Mutations in an antibody Fv directed at a Methylobacterium acetyltransferase

A loop tryptophan, contacted by both chains of the starting antibody Fv, was the most distinctive residue of the site on the target, a GNAT family N-acetyltransferase from Methylobacterium. All structures were computed, and each outcome reflected a prediction about the interface rather than a measurement of affinity.

Target sequence: MTLDQLDTLRIVDDDVTAVVDAYLADPSCGPVGFGEGYRIDPALAVAGHPFADTLMRRSWAGDELRRAAVRAAVMLAVPERD

Starting Fv: VH: QVQLVQSGAEVKKPGASVKVSCKASGYTYTFYLMNWMRQAPGQGLEWMGWILNDPSLTKYADKFQGRVTFTLDTSISTAYMELSRLRSDDTAVYYCARDDGYFDDGLHYWGQGTLVTVSS VL: DVVMTQSPLSLPVTLGQPASISCRSSQSLVRPGVTNYLHWYLQKPGQSPQLLIYKVSNRASGVPDRFSGSGSGTDFTLKISRVEAEDVGVYYCMQSLELPFTFGQGTKLEIK

In silico complex, binder last:
Amino acid sequence: MTLDQLDTLRIVDDDVTAVVDAYLADPSCGPVGFGEGYRIDPALAVAGHPFADTLMRRSWAGDELRRAAVRAAVMLAVPERD
Amino acid sequence: QVQLVQSGAEVKKPGASVKVSCKASGYTYTFYLMNWMRQAPGQGLEWMGWILNDPSLTKYADKFQGRVTFTLDTSISTAYMELSRLRSDDTAVYYCARDDGYFDDGLHYWGQGTLVTVSS
Amino acid sequence: DVVMTQSPLSLPVTLGQPASISCRSSQSLVRPGVTNYLHWYLQKPGQSPQLLIYKVSNRASGVPDRFSGSGSGTDFTLKISRVEAEDVGVYYCMQSLELPFTFGQGTKLEIK
Repeated sequence: MTLDQLDTLRIVDDDVTAVVDAYLADPSCGPVGFGEGYRIDPALAVAGHPFADTLMRRSWAGDELRRAAVRAAVMLAVPERD
Repeated sequence: QVQLVQSGAEVKKPGASVKVSCKASGYTYTFYLMNWMRQAPGQGLEWMGWILNDPSLTKYADKFQGRVTFTLDTSISTAYMELSRLRSDDTAVYYCARDDGYFDDGLHYWGQGTLVTVSS
Repeated sequence: DVVMTQSPLSLPVTLGQPASISCRSSQSLVRPGVTNYLHWYLQKPGQSPQLLIYKVSNRASGVPDRFSGSGSGTDFTLKISRVEAEDVGVYYCMQSLELPFTFGQGTKLEIK
């Protein structure tokens, strides 16, 4: 893995965490800033994901598992330009 | 097609530990739960817990808490189950199994099983 | 823990005849807005378990339509409309509404 890949992964990871945190705090938060000049709507990402919404509905899904499901959905989203 | 291939049979003494591997093939490693079950000879199935692949998150059945550890090595698509302080009633076939990616809780893919014999 | 109780535990059947297996849970597997999380597995002699039916009535891929599941709440049934030689093995129900996931004790189906 190159230094560029490691830097890119770290940058994306921080921005993804911010999107996930915003959604978990308020699922109706709307589009959230992502990187420079981009936005992700986490509610749309979760709703469009084939399994994240299903997993979050489990009675045994705790907070950590719910966060992981939202993150998985956000990682598959396509950022939109501002 | 997803396939799960487990490590070979093991014979252990009481007090030892065993580590069973479960190698996945036929898919890109994605978001899923790998479950572990066991089946004592002539007995039914018992759920031991699951591991989520990313982030690594585990849930153990209370019966095994403190004796079992699940890990993943994503670089080789392999899940591990380690059971410590073995006793004779841990003699069983151990299975890995997972969903098909839709979290319907059906265990759609099973490994072939690993016999662990604990004899004094 | 949710206790799953199967009956019968031993089921000798004549080829071509129907078979029925009951599974009862110690508590309801229904929650508001949530499907019954009850699944059926077949373990053929010398093999790993294989999924037959998930969420009460959905057949897994490749499972013949002579297998059907029904039930709700605490009472669930697996039916085989016409038993074939390849259906021999032990049948297990499993609940996944609550942790730990729990299995019934198994029903051994044999051809008599």

Numbering was sequential along each chain, with antibody residues marked heavy or light and all others belonging to the target. Initially, target W60 lay against heavy L33, heavy W50, light L99 and light F101. Nearby R58 made polar contacts with both chains, while helical residues including F51, L55 and L65 presented a nonpolar surface to the heavy chain. The starting Fv was the first baseline, the best design so far on which each candidate was built.

Candidate 1 combined heavy L57F, heavy Y102L and light F101S. Heavy L57 had rested on E64 and L65, heavy Y102 had grazed F51 and T54, and light F101 had contacted W60. The calculation strongly disfavored the combination. No reliable pose emerged, although replacing an aromatic ring with serine may have left W60 poorly covered.

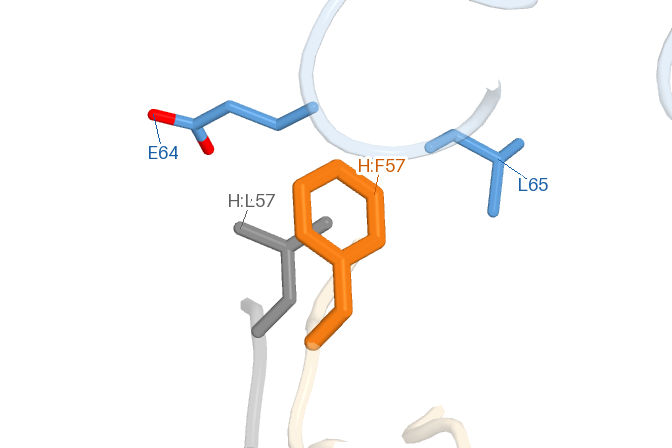
Heavy L57F is shown near E64 and L65, with the old side chain gray, the new one orange and target residues blue. In every panel, a dashed line is a polar contact in that particular model; a bond that most other predictions lack is treated as absent in the text.

Candidate 2 paired heavy F31V with light F101L. Heavy F31, in CDR-H1, had spanned F51, L55, A68, A69 and A72, while light F101 had bordered W60. Predicted binding was weaker. The Fv could not be placed with confidence, but the smaller aliphatic side chains plausibly filled less space than the rings.

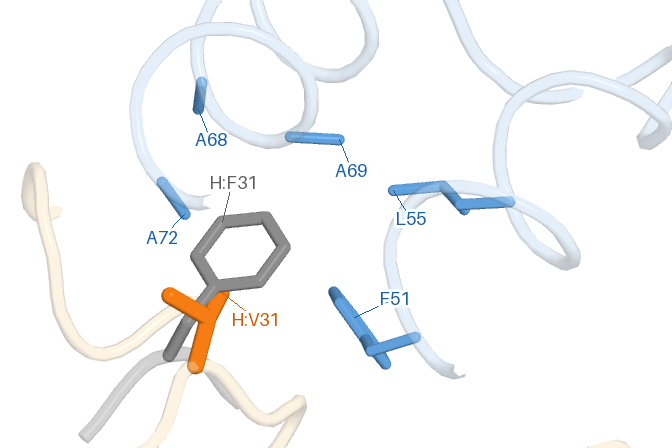
Heavy F31V is shown with target F51, L55, A68, A69 and A72.

Candidate 3 carried heavy F31N, heavy D105S and light L99I, altering the ring on the helical surface, a salt bridge partner of R58 and a leucine against W60. The predicted effect was strongly negative. The geometry was uncertain, and no single mutation could be blamed.

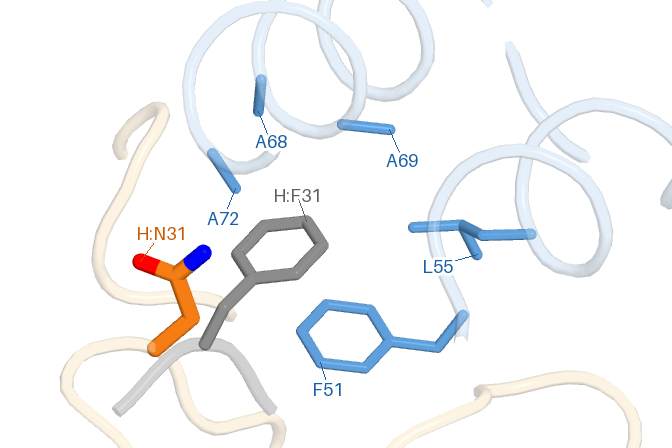
Heavy F31N is overlaid on the earlier pose beside target F51, L55, A68, A69 and A72.

In candidate 4, heavy F31P and heavy D105Y replaced the same ring and the same partner of R58. The pair was predicted to destabilize the complex greatly. Without a dependable pose, the lost charge and proline's constraint on the loop remained only possible explanations.

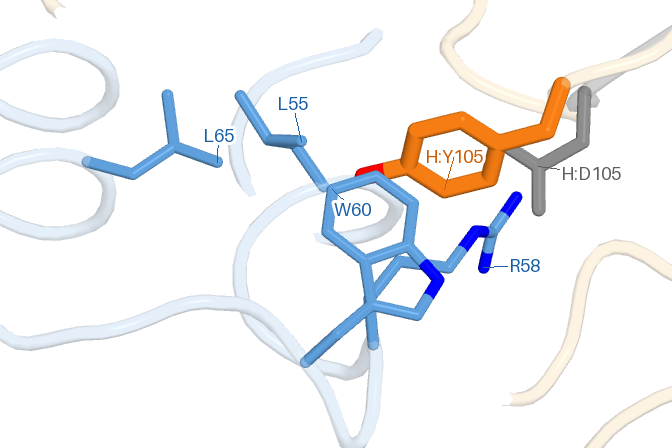
Heavy D105Y is overlaid on the earlier pose among target L55, R58, W60 and L65.

Candidate 5 comprised heavy Y102F, light Y37F and light L99M. Heavy Y102 had lightly touched F51 and T54, light Y37 had lain against R58 and hydrogen bonded to it, and light L99 had contacted W60. The calculation disfavored this set. Its contacts were unresolved, though phenylalanine at light 37 lacked the hydroxyl suited to bonding with arginine, which may have contributed.

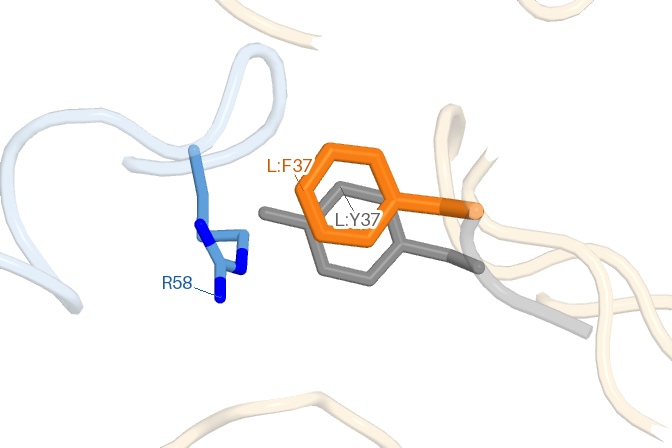
Light Y37F is shown beside target R58.

Candidate 6 introduced light R31N and light L97H. Light R31, in CDR-L1, had made no persistent contact, and light L97, in CDR-L3, had formed a backbone hydrogen bond to S59. Predicted binding was stronger, and both mutations entered the baseline. Light H97 kept that bond, light N31 still lacked a steady partner, and heavy D105 lost its packing against R58. These contacts did not explain the gain, although removing a positive charge near an arginine-bearing target loop might have helped.

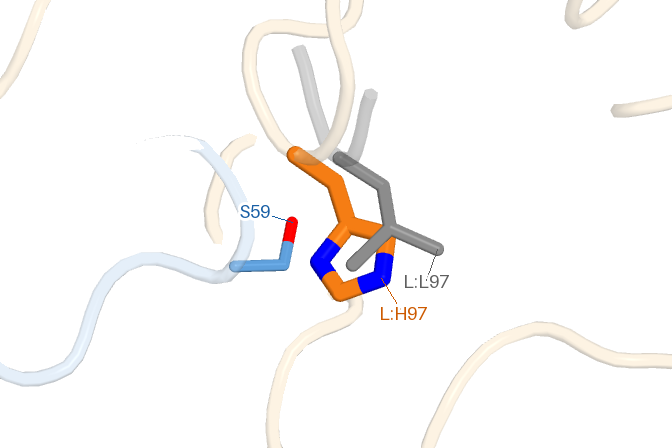
Light L97H is shown beside target S59.

Candidate 7 combined heavy F31N, heavy F103L and light G33D. Heavy F31 had covered the helical surface, and heavy F103, in CDR-H3, had contacted F51 and L55 with a backbone hydrogen bond to R58. Light G33 had lacked a stable contact. The predicted effect was positive, and all three mutations were carried forward.

In this new baseline, light D33 formed salt bridges with R57 and R58, and heavy N31 lay against H49 and F51. Heavy L103 reached W60 as well as F51 and L55, and its backbone bonded to T54. Heavy L33 and heavy L52 gained contact with F51, whose backbone bonded to that of heavy G101. The heavy D105 salt bridge and the light H97 bond disappeared. Charge complementarity and repacking around F51 probably outweighed those losses. Heavy F31N had also appeared in the strongly disfavored candidate 3, so its own contribution was unclear.

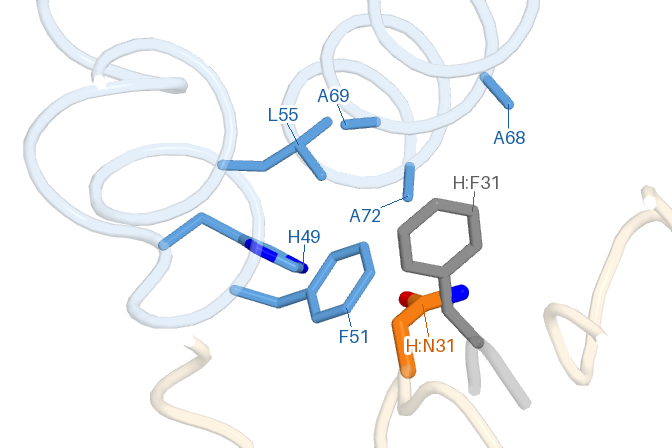
Heavy F31N is shown with target H49, F51, L55, A68, A69 and A72.

Candidate 8 carried heavy N31S, heavy L57E and light S96G. Heavy N31 had touched H49 and F51, heavy L57 had rested on E64 and L65, and the light S96 backbone had bonded to W60. Predicted binding was much weaker. Light G96 kept that bond and added another to R58, but heavy S31 lost H49, heavy E57 lost E64, and neighboring contacts with F51 and L65 lapsed. Repulsion between the new glutamate and E64 was one plausible cause.

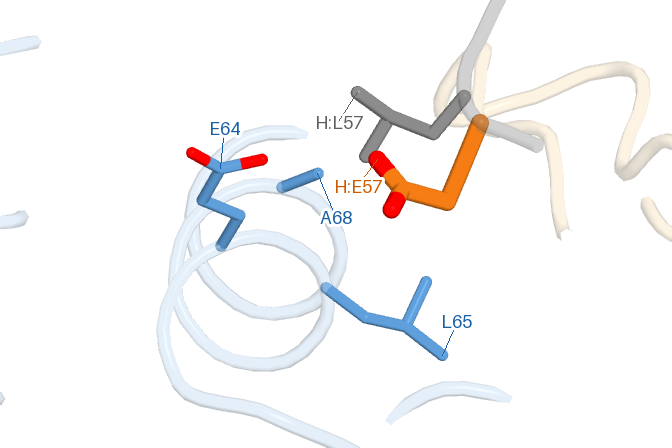
Heavy L57E is shown with target E64, L65 and A68.

Candidate 9 joined heavy G101I to the reversion light D33G, changing the glycine bonded to the F51 backbone and the aspartate paired with R57 and R58. It was predicted to destabilize the complex. Heavy I101 only brushed F51, light G33 made no lasting contact, and CDR-H3 contacts with T54 were lost, although the heavy D105 salt bridge and light H97 bond returned. Either the missing charge or a bulkier, less flexible CDR-H3 could have been responsible.

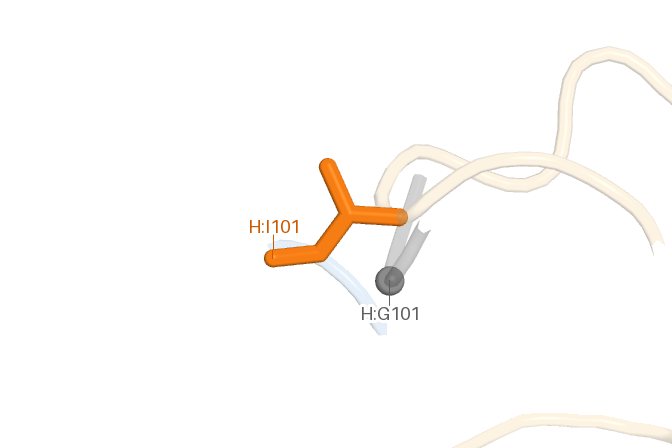
Heavy G101I is shown with no target residue close enough to be drawn.

In candidate 10, heavy L57Y and light D33W replaced the leucine on E64 and L65 and the aspartate at the arginine pair. The result was strongly disfavored by the calculation. No trustworthy pose was obtained, but tryptophan could not supply the salt bridges, and either ring may have crowded the interface.

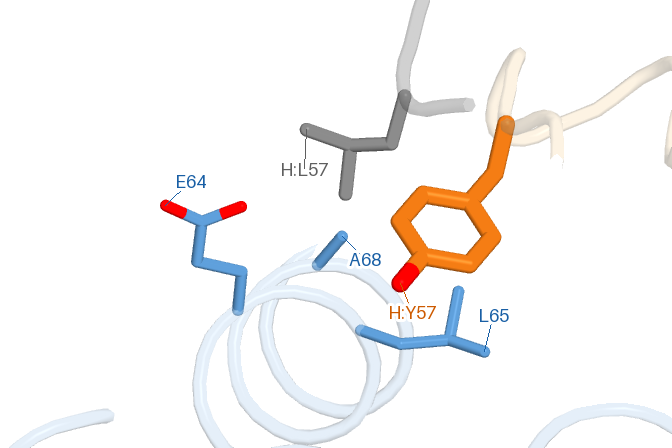
Heavy L57Y is shown with target E64, L65 and A68.

Candidate 11 paired heavy Y32N with light Y37E. The heavy tyrosine had skimmed F51, whereas the light one had supported R58 through packing and a hydrogen bond. The predicted effect was negative. Heavy N32 remained marginal and light E37 formed a salt bridge with R58, but R57 lost its hydrogen bond with light N31 and its salt bridge with light D33. The added acid appeared to rearrange the polar network at the expense of R57.

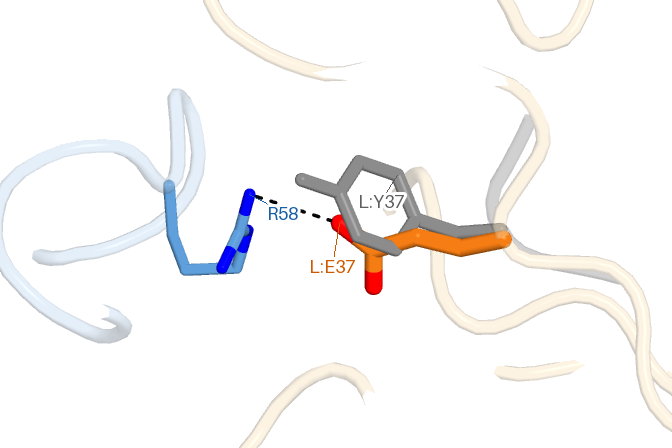
Light Y37E is shown beside target R58.

Candidate 12 introduced heavy P55F and heavy G101W, where proline had contacted A68 and glycine had bonded to the F51 backbone. Predicted binding was far weaker. Heavy F55 stayed on A68, while heavy W101 met P50 and lacked the backbone bond. Heavy L33 lost F51, and heavy L103 lost T54 and L55, although heavy D105 regained R58. The tryptophan may have displaced CDR-H3 from the helix.

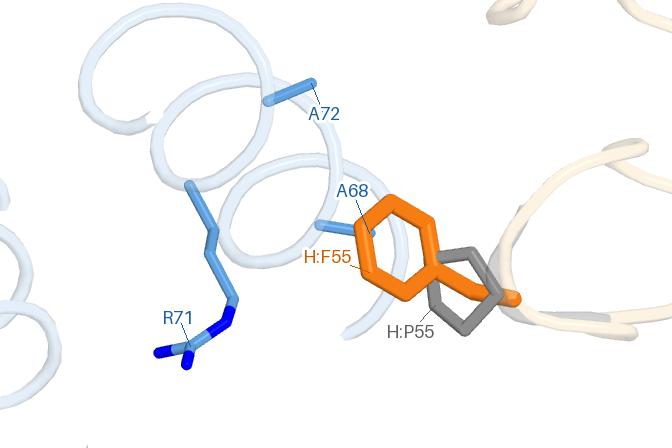
Heavy P55F is shown with target A68, R71 and A72.

Candidate 13 combined heavy N31D and heavy L52N. The asparagine had touched H49 and F51, and the leucine had spanned F51 and L65. The predicted effect was large and negative. Heavy D31 retained only F51 and heavy N52 only L65, while light chain hydrogen bonds to R57 and R58 also vanished. Greater polarity probably suited the surroundings of F51 poorly.

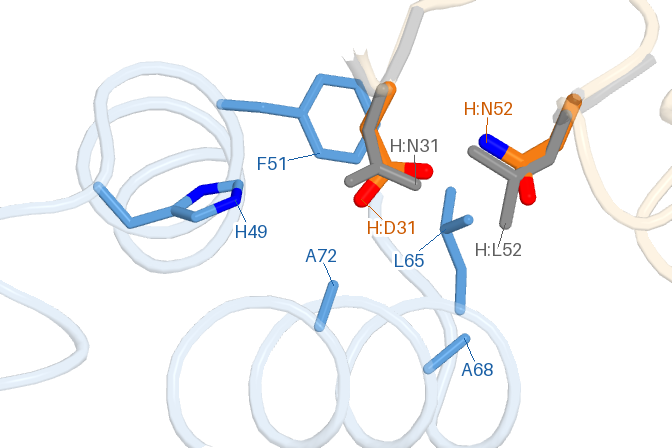
Heavy N31D and heavy L52N are shown with target H49, F51, L65, A68 and A72.

Candidate 14 comprised heavy N31H, heavy L33V and light Y37W. Heavy N31 had contacted H49 and F51, heavy L33 had bridged F51 and W60, and light Y37 had bonded to R58. Together the mutations were predicted to destabilize the complex severely. Heavy H31 kept only F51, heavy V33 had no steady contact, and light W37 lay against R58 without a hydrogen bond. The heavy G101 backbone bond was also lost. Valine may have been too short to reach the target's aromatic rings.

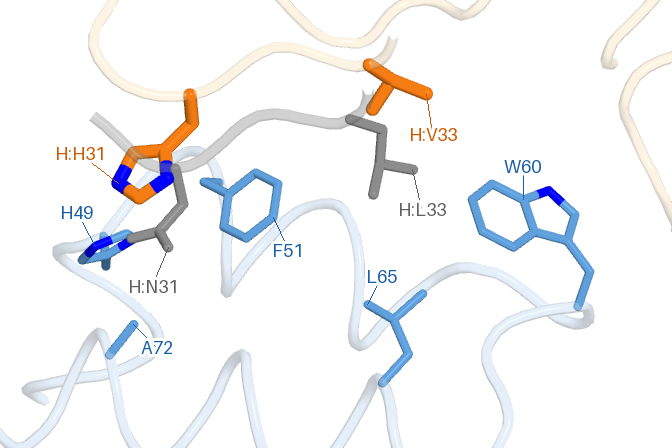
Heavy N31H and heavy L33V are shown with target H49, F51, W60, L65 and A72.

Candidate 15 restored starting residues through heavy N31F, heavy L103F and light N31R. Heavy N31 had touched H49 and F51, heavy L103 had engaged F51, T54, L55 and W60, and light N31 had bonded to the R57 backbone in this baseline. The calculation disfavored the reversions. Both phenylalanines resumed their original contacts and light R31 touched S59, but heavy L33 and heavy L52 lost F51. This suggested that the smaller residues had let their neighbors close around that ring, though the lost R57 bond could also have mattered.

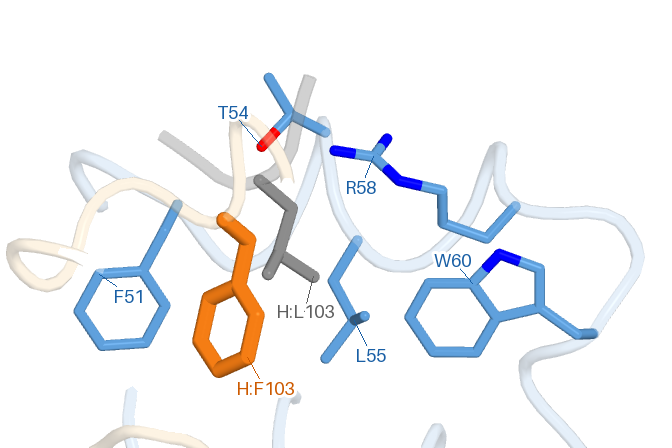
Heavy L103F is shown with target F51, T54, L55, R58 and W60.

Candidate 7 was the best design overall, carrying heavy F31N, heavy F103L, light R31N, light G33D and light L97H. Its predicted binding was much stronger than that of the starting Fv, and its interface was modelled with moderate confidence.

Final Fv: VH: QVQLVQSGAEVKKPGASVKVSCKASGYTYTNYLMNWMRQAPGQGLEWMGWILNDPSLTKYADKFQGRVTFTLDTSISTAYMELSRLRSDDTAVYYCARDDGYLDDGLHYWGQGTLVTVSS VL: DVVMTQSPLSLPVTLGQPASISCRSSQSLVNPDVTNYLHWYLQKPGQSPQLLIYKVSNRASGVPDRFSGSGSGTDFTLKISRVEAEDVGVYYCMQSHELPFTFGQGTKLEIK

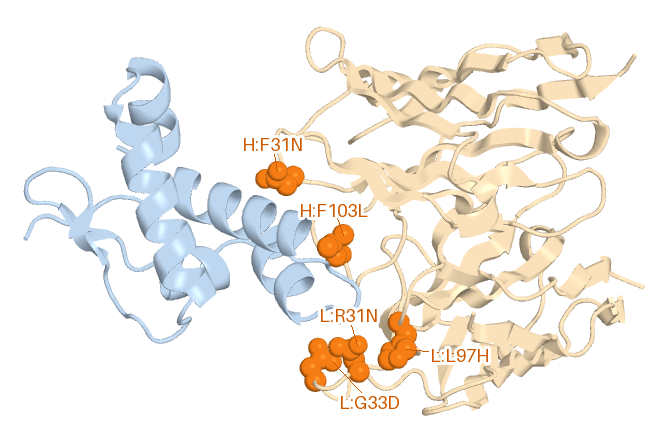
The final complex is shown with the target pale blue, the Fv pale orange and the side chains that differ from the start as orange spheres.

Because mutations were always combined, preferences at individual positions remained inferences. The predictions favored nonpolar packing around F51, W60 and L65, supplied by leucines at heavy 33, 52, 57 and 103 together with heavy W50, light L99 and light F101. Beside F51, they favored a neutral asparagine at heavy 31 and a glycine at heavy 101 that allowed backbone pairing. At R57 and R58, the preferred partners were acids at light 33 and heavy 104, supported by hydrogen bonds from light N31 and light Y37. The calculation disfavored combinations that added bulk at heavy 101, placed aromatic or acidic residues at heavy 57, made heavy 52 polar, shortened heavy 33 or light 101, or replaced light D33 or light Y37.